Scientist: What chemical problem does this site pose for a binder?

Colleague: The target is the sulfur carrier protein ThiS from Haloferax, and the site mixes two kinds of surface. Small greasy residues, a proline and a tyrosine offer packing, but acidic side chains sit among them, with an arginine nearby. A binder has to cover the greasy parts while giving the charges suitable partners. Nothing here was measured in a lab: the structures are computed, and each effect is called from a structure prediction model's own score for the interface.

Scientist: Here are the two chains, the binder being a nanobody; residues are numbered sequentially along each.
Target, ThiS: MQVTVYGPLRSAAGGKTVDVAPSGATVRDLLDAFVARHPSAETHLYDESGGVRPSVRVMVGARKAALDDAIPDGEPVKLFPAMRGG
Starting nanobody: EVQLVESGGGLVQPGGSLRLSCAASGGTGPRILIGWFRQAPGKEREFVAAIFLSSGIGDYADSVKGRFTISADNSKNTAYLQMNSLKPEDTAVYYCAKLREGTFSDWGQGTLVTVSS

This is the structural model for those sequences.
Amino acid sequence: MQVTVYGPLRSAAGGKTVDVAPSGATVRDLLDAFVARHPSAETHLYDESGGVRPSVRVMVGARKAALDDAIPDGEPVKLFPAMRGG
Amino acid sequence: EVQLVESGGGLVQPGGSLRLSCAASGGTGPRILIGWFRQAPGKEREFVAAIFLSSGIGDYADSVKGRFTISADNSKNTAYLQMNSLKPEDTAVYYCAKLREGTFSDWGQGTLVTVSS
Repeated sequence: MQVTVYGPLRSAAGGKTVDVAPSGATVRDLLDAFVARHPSAETHLYDESGGVRPSVRVMVGARKAALDDAIPDGEPVKLFPAMRGG
Repeated sequence: EVQLVESGGGLVQPGGSLRLSCAASGGTGPRILIGWFRQAPGKEREFVAAIFLSSGIGDYADSVKGRFTISADNSKNTAYLQMNSLKPEDTAVYYCAKLREGTFSDWGQGTLVTVSS
């Protein structure tokens, strides 16, 4: 599937849209698939304990998806990295 | 910190199979991405495959898709690389590493795979 990425994820992926073929079906699986393909994205998506950073957002169509939501075919997916809030 | 130990290398004829293991110990935590890399004599280390131990989600280099399968046993903190249809160009020292702060580190010692008739 194609995913639109924002902020520092563009540098990690080398572009604004990225083909990601997750073997699973959830938003959480999408994040793992993205990091497996683009390892430098890890710090923008996961904290040091391995949890997804709270400010990471995944939009499926017009809605914010929860990590355990399934990703339907044919809807645009946007991935926003953690906010710099430190 | 994580300690990684590779095993399973050896000599095999072309067309043969081997299964490599990468056992992780120490501060493994959740969400561990283990990568397999290989380095043939005179060449740069190249990516082979990677897997998150807990989710089983991973990726492959194009050169090994369809021939190699990566898998995980999260209860043993171990990643496996099943290598089928081996070719002489697969000859290399195979290393595993853990993703840390966006880069692979904590490299194992390597296990030699030789594919020769």

Colleague: The starting design is the first reference. Binder R31 pairs with target D32, F52 and I57 pack around that same helix, D59 pairs with target R37, and the CDR3 loop lies along P39 and E42.

Scientist: The first candidate combines I57Y, L99I and R100H. What are those residues doing?

Colleague: I57 in CDR2 packs on target S23, D29, D32 and A33. In CDR3, L99 packs on P39 and E42, while R100 only grazes E42. The candidate is far less likely to bind, by the model, so the reference stays. The prediction no longer settles on a placement, leaving no new contacts to read. Changed bulk or shape at the two packing positions may be to blame, but the mutations can't be separated.

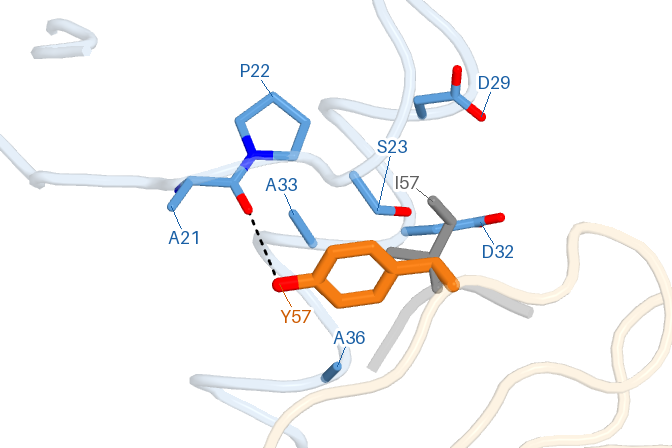
I57Y in close-up, old side chain gray and new one orange, with target residues A21, P22, S23, D29, D32, A33 and A36 in blue. The close-ups each come from a single predicted structure, whose polar contacts are dashed; the text goes by what most predictions agree on, which may be fewer bonds.

Scientist: What about G58I, alone, in CDR2?

Colleague: G58 has only a marginal contact with target A36. By the model, the isoleucine makes binding far less likely, and the reference is unchanged. I58 touches S23 slightly instead, and neighboring F52 loses its packing on Y46. Probably the larger side chain crowds a spot that suits glycine.

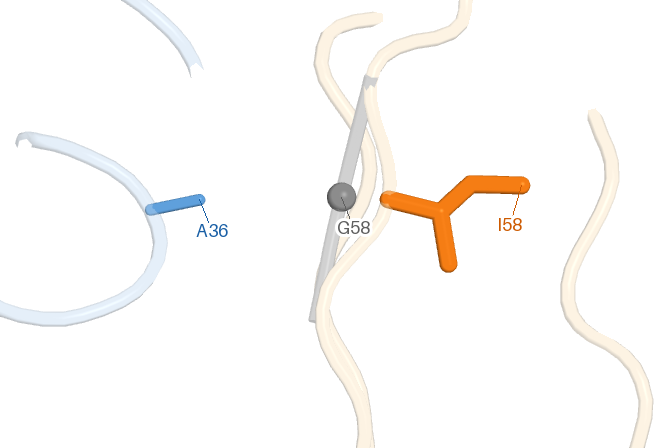
G58I in close-up, with target residue A36.

Scientist: Next is F52W, one aromatic for another. What does F52 hold?

Colleague: It packs on target D32, V35 and Y46. With tryptophan the design is more likely to bind, by the model, and becomes the new reference. W52 keeps all three packing contacts, and its side chain adds an H-bond to the backbone of D32. P30 now packs on S49, though R31 gives up its packing on Y46 and its H-bond to the backbone of G50. The likely gain is a side chain that is both broad and able to H-bond.

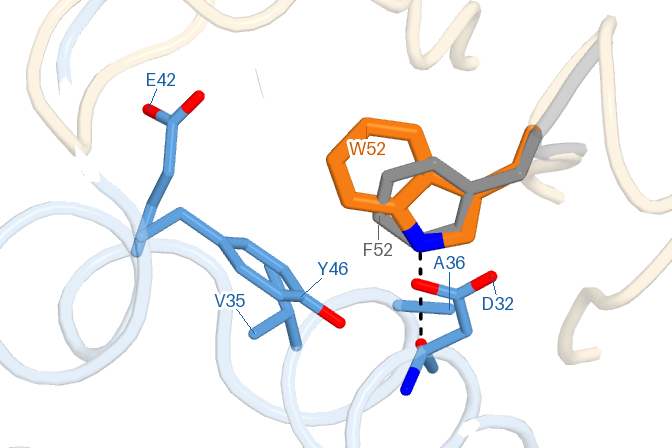
F52W in close-up, with target residues D32, V35, A36, E42 and Y46.

Scientist: On that tryptophan reference, the next candidate carries D59S, G102F and F104E.

Colleague: D59 packs on target A36 and R37 and forms a salt bridge with R37. G102 makes a backbone H-bond to E42, and F104 packs on P39. The model rates this candidate far less likely to bind, so W52 stays in an otherwise unchanged reference. No reliable placement emerges. F104E swaps a greasy ring for a charge, a plausible problem beside proline, but the other two mutations could matter as much.

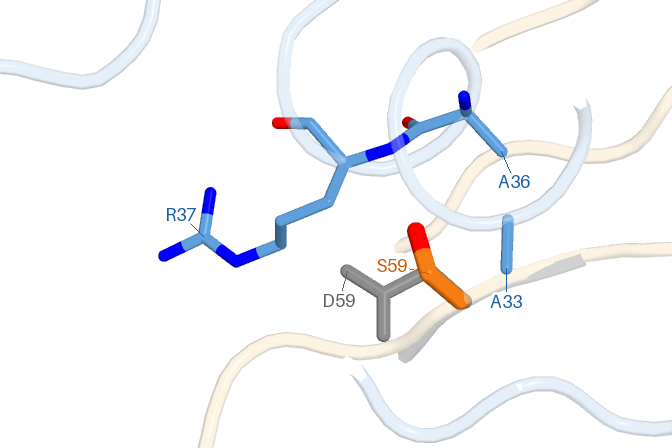
D59S in close-up, with target residues A33, A36 and R37.

Scientist: Now L99V alone, which trims one CDR3 side chain.

Colleague: L99 packs on target P39 and E42. Binding becomes far less likely, by the model, and the reference holds. V99 still reaches P39 but not E42, and the backbone H-bond from E101 to E42 disappears; A50 picks up packing on A36. Valine is smaller than leucine, so it probably fills this spot less well.

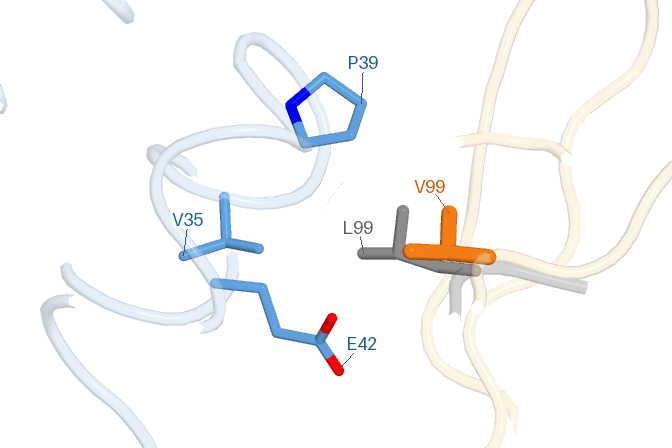
L99V in close-up, with target residues V35, P39 and E42.

Scientist: D59I comes by itself. Does the salt bridge to R37 matter?

Colleague: D59 has that salt bridge as well as packing on A36 and R37. By the model, the candidate is about as likely to bind as the reference, which therefore keeps D59. I59 packs on the same two residues without the salt bridge. Greasy contact may make up for the lost charge pairing.

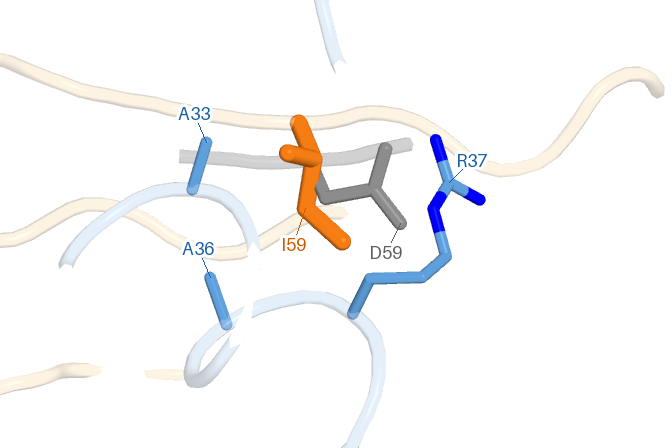
D59I in close-up, with target residues A33, A36 and R37.

Scientist: Then L33F, W52F and S55K together.

Colleague: L33 in CDR1 packs on target A36. W52 packs on D32, V35 and Y46 and H-bonds to the backbone of D32, while S55 H-bonds to D32. This candidate is far less likely to bind, by the model; the reference survives intact, and the new pose is too uncertain to interpret. The starting design already had F52, so suspicion leans toward the larger side chains at 33 and 55, without saying which.

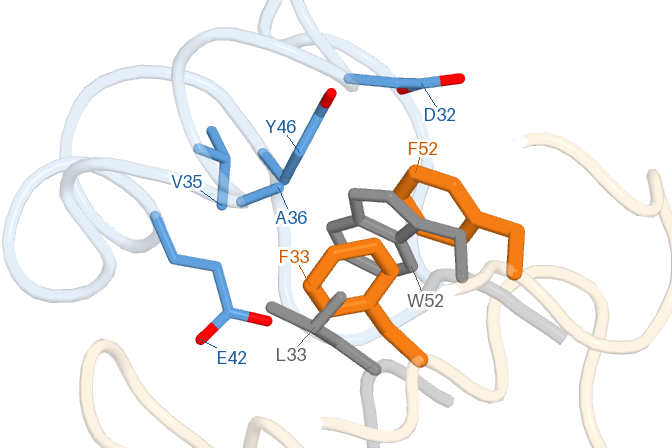
W52F and L33F in close-up, with target residues D32, V35, A36, E42 and Y46.

Scientist: Another trio: L33V, S55L and G102L.

Colleague: The contacts at stake are L33 on A36, the S55 H-bond to D32, and the backbone H-bond from G102 to E42. Again the model finds binding far less likely, and the reference doesn't move. The placement is lost. Leucine at 55 can't replace serine's side-chain H-bond, which may contribute, but the trio doesn't isolate it.

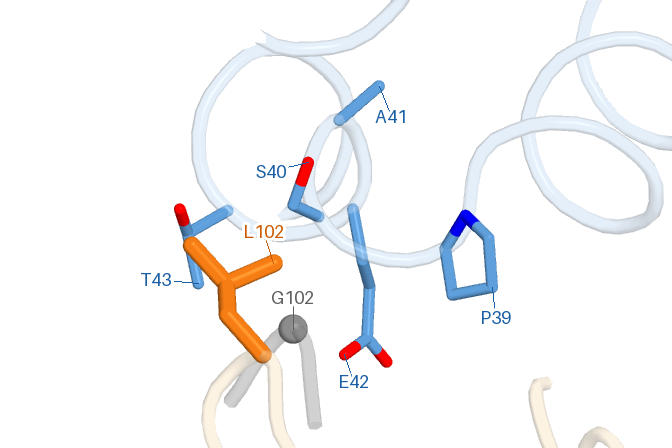
G102L in close-up, the variant laid onto the earlier design's pose, with target residues P39, S40, A41, E42 and T43.

Scientist: How about R31E with S55N and F104Y?

Colleague: In the reference, R31 forms a salt bridge with target D32 and packs on G50. S55 also H-bonds to D32, and F104 packs on P39. The candidate is far less likely to bind, by the model, so all three original residues remain. There is no dependable pose. R31E would place an acid near acidic D32, so repulsion is a reasonable suspect, though not a proven one.

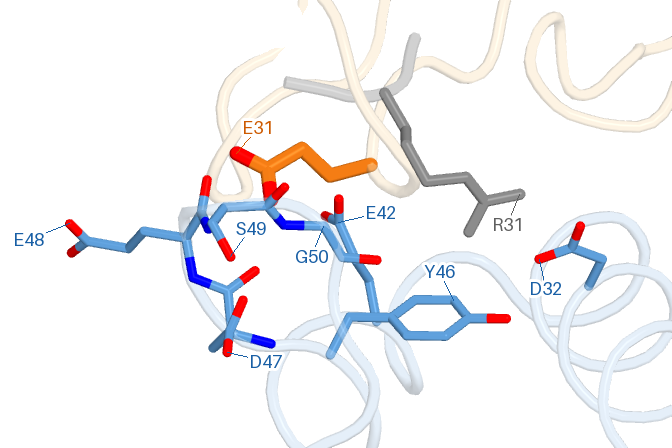
R31E in close-up, the variant laid onto the earlier design's pose, with target residues D32, E42, Y46, D47, E48, S49 and G50.

Scientist: And L33I, W52D and I57R?

Colleague: L33 covers A36, W52 has its packing and H-bond at D32, and I57 packs on D29, D32 and A33. By the model, binding is far less likely with these changes, and the reference stands. The interface can't be placed with confidence. W52D removes an aromatic and brings a negative charge toward D32, which probably hurts; the shares of the other two are unknown.

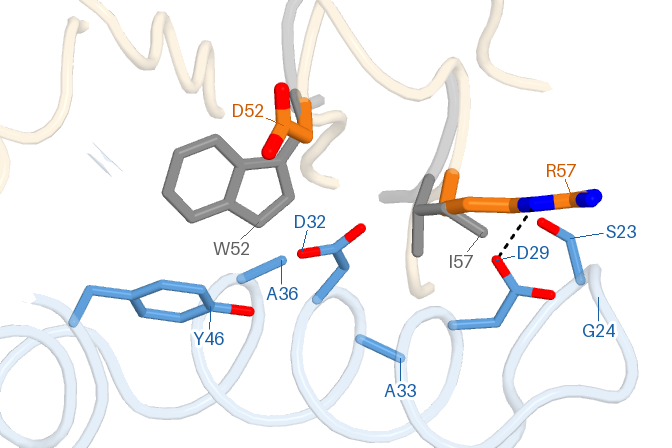
I57R and W52D in close-up, with target residues S23, G24, D29, D32, A33, A36 and Y46.

Scientist: The next set is R31T, I57Y and E101S.

Colleague: R31 supplies the salt bridge to D32, I57 packs on D29, D32 and A33, and E101 makes a backbone H-bond to E42. The model calls the candidate far less likely to bind, leaving the reference in place. Its pose is unresolved. Threonine has no charge to pair with D32, one possible reason among three mutations.

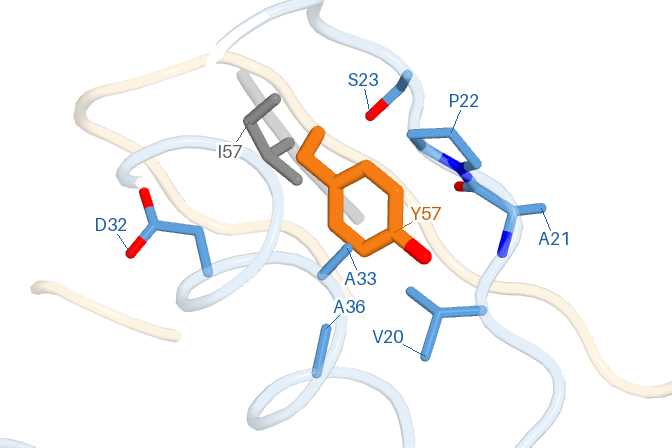
I57Y in close-up, the variant laid onto the earlier design's pose, with target residues V20, A21, P22, S23, D32, A33 and A36.

Scientist: W52I tests position 52 alone. Is any greasy residue enough there?

Colleague: W52 packs on D32, V35 and Y46, with its H-bond to the backbone of D32. Isoleucine is far less likely to bind, by the model, so W52 stays. I52 keeps packing only on D32. R31 regains contact with Y46 and an H-bond to the backbone of G50, and L33 reaches V35, yet these gains don't rescue the score. Isoleucine probably lacks the aromatic breadth this spot uses.

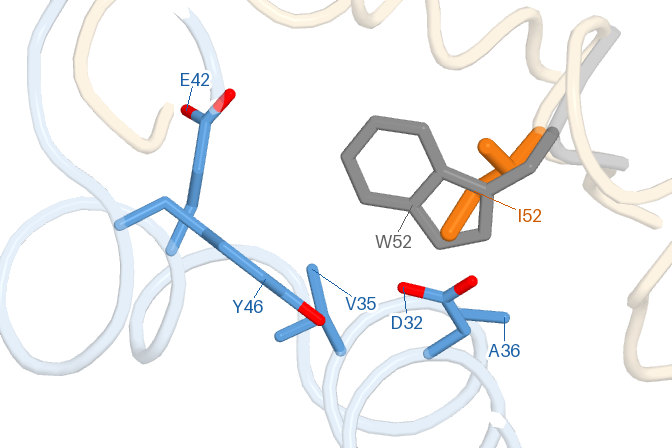
W52I in close-up, with target residues D32, V35, A36, E42 and Y46.

Scientist: Now I57F, D59I and L99Y in one candidate.

Colleague: I57 packs on D29, D32 and A33, D59 packs on A36 and pairs with R37, and L99 packs on P39 and E42. By the model, this version is far less likely to bind, and the reference is kept. Its placement is unclear. D59I was tolerated alone, so the added aromatic bulk at 57 or 99, or the combination, is the likelier trouble.

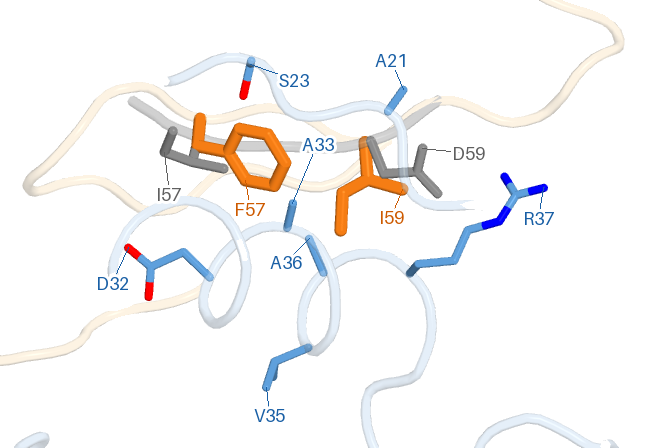
I57F and D59I in close-up, the variant laid onto the earlier design's pose, with target residues A21, S23, D32, A33, V35, A36 and R37.

Scientist: What of A50G, S55Y and E101W?

Colleague: A50 makes slight contact with A36, S55 H-bonds to D32, and E101 makes its backbone H-bond to E42. The result is far less likely to bind, by the model; none of the three is adopted. No trustworthy contacts remain to compare. Two much larger side chains may not fit, but that is only an inference.

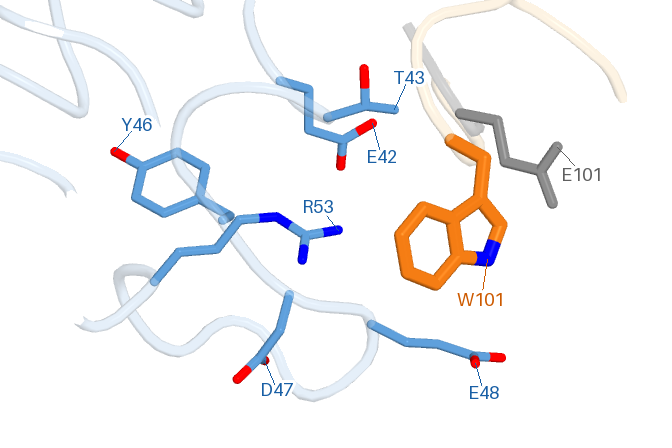
E101W in close-up, with target residues E42, T43, Y46, D47, E48 and R53.

Scientist: D59R alone would put arginine near the target's own arginine.

Colleague: It replaces D59's salt bridge with R37, alongside packing on A36 and R37. Even so, binding is about as likely as before, by the model, and the reference retains D59. R59 keeps both packing contacts, and its side chain H-bonds to the backbone of A36. That new bond may offset the lost charge pairing.

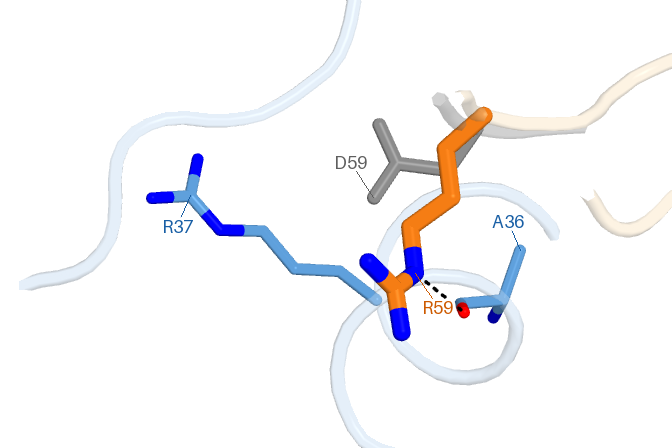
D59R in close-up, with target residues A36 and R37.

Scientist: And P30I, R100K and E101D together?

Colleague: P30 packs on target S49, R100 just touches E42, and E101 makes a backbone H-bond to E42. The candidate is more likely to bind, by the model, and all three mutations enter the reference. I30, K100 and D101 preserve those contacts. The gains are at R31: a backbone-to-backbone H-bond with S49 and a side-chain H-bond to the backbone of G50. Those may explain the improvement, but which mutation brings them isn't resolved.

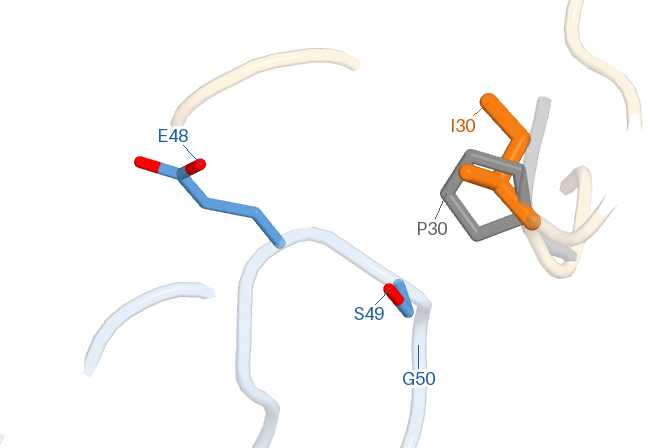
P30I in close-up, with target residues E48, S49 and G50.

Scientist: Which design stands as the overall best?

Colleague: This one, carrying P30I, F52W, R100K and E101D. The model considers it more likely to bind than the starting design; whether it really does is unknown.
Final nanobody: EVQLVESGGGLVQPGGSLRLSCAASGGTGIRILIGWFRQAPGKEREFVAAIWLSSGIGDYADSVKGRFTISADNSKNTAYLQMNSLKPEDTAVYYCAKLKDGTFSDWGQGTLVTVSS

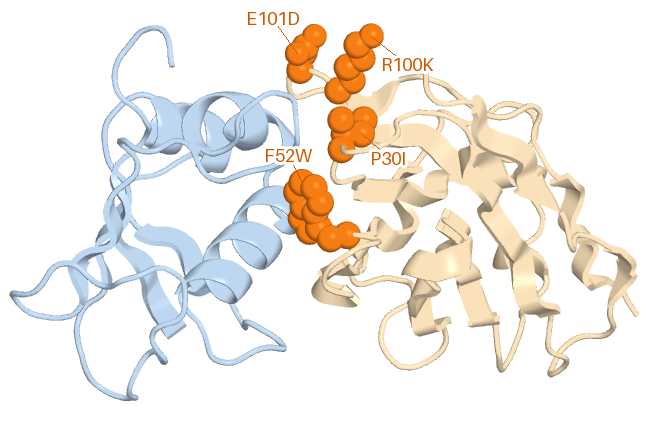
The whole final complex, target pale blue and binder pale orange, with side chains that differ from the start as orange spheres.

Scientist: So what does this target want from a binder?

Colleague: The predictions favor a broad aromatic at 52, over D32, V35 and Y46: tryptophan scores above phenylalanine, and isoleucine falls far behind. They favor leucine at 99, against P39 and E42, since even valine costs a lot, and glycine at 58, where isoleucine does badly. Position 59 is forgiving: aspartate, isoleucine and arginine score about alike, all packing on A36 and R37.

Elsewhere the evidence is tangled, because the mutations came in groups. Keeping arginine at 31 looks sensible, given its salt bridge with D32 and its contacts at S49 and G50. So does keeping I57 against the D29 and A33 stretch, L33 on A36, S55 by D32, G102 by E42 and F104 on P39; every group that altered any of these scored far worse, but none proves a single culprit. At 101, aspartate keeps the backbone H-bond to E42 within a group that scored better, as isoleucine at 30 keeps packing on S49. What to avoid, on these predictions, is trimming the packing at 52 or 99 or adding bulk at 58; putting new acids near D32 also looks risky, though that was never tested alone.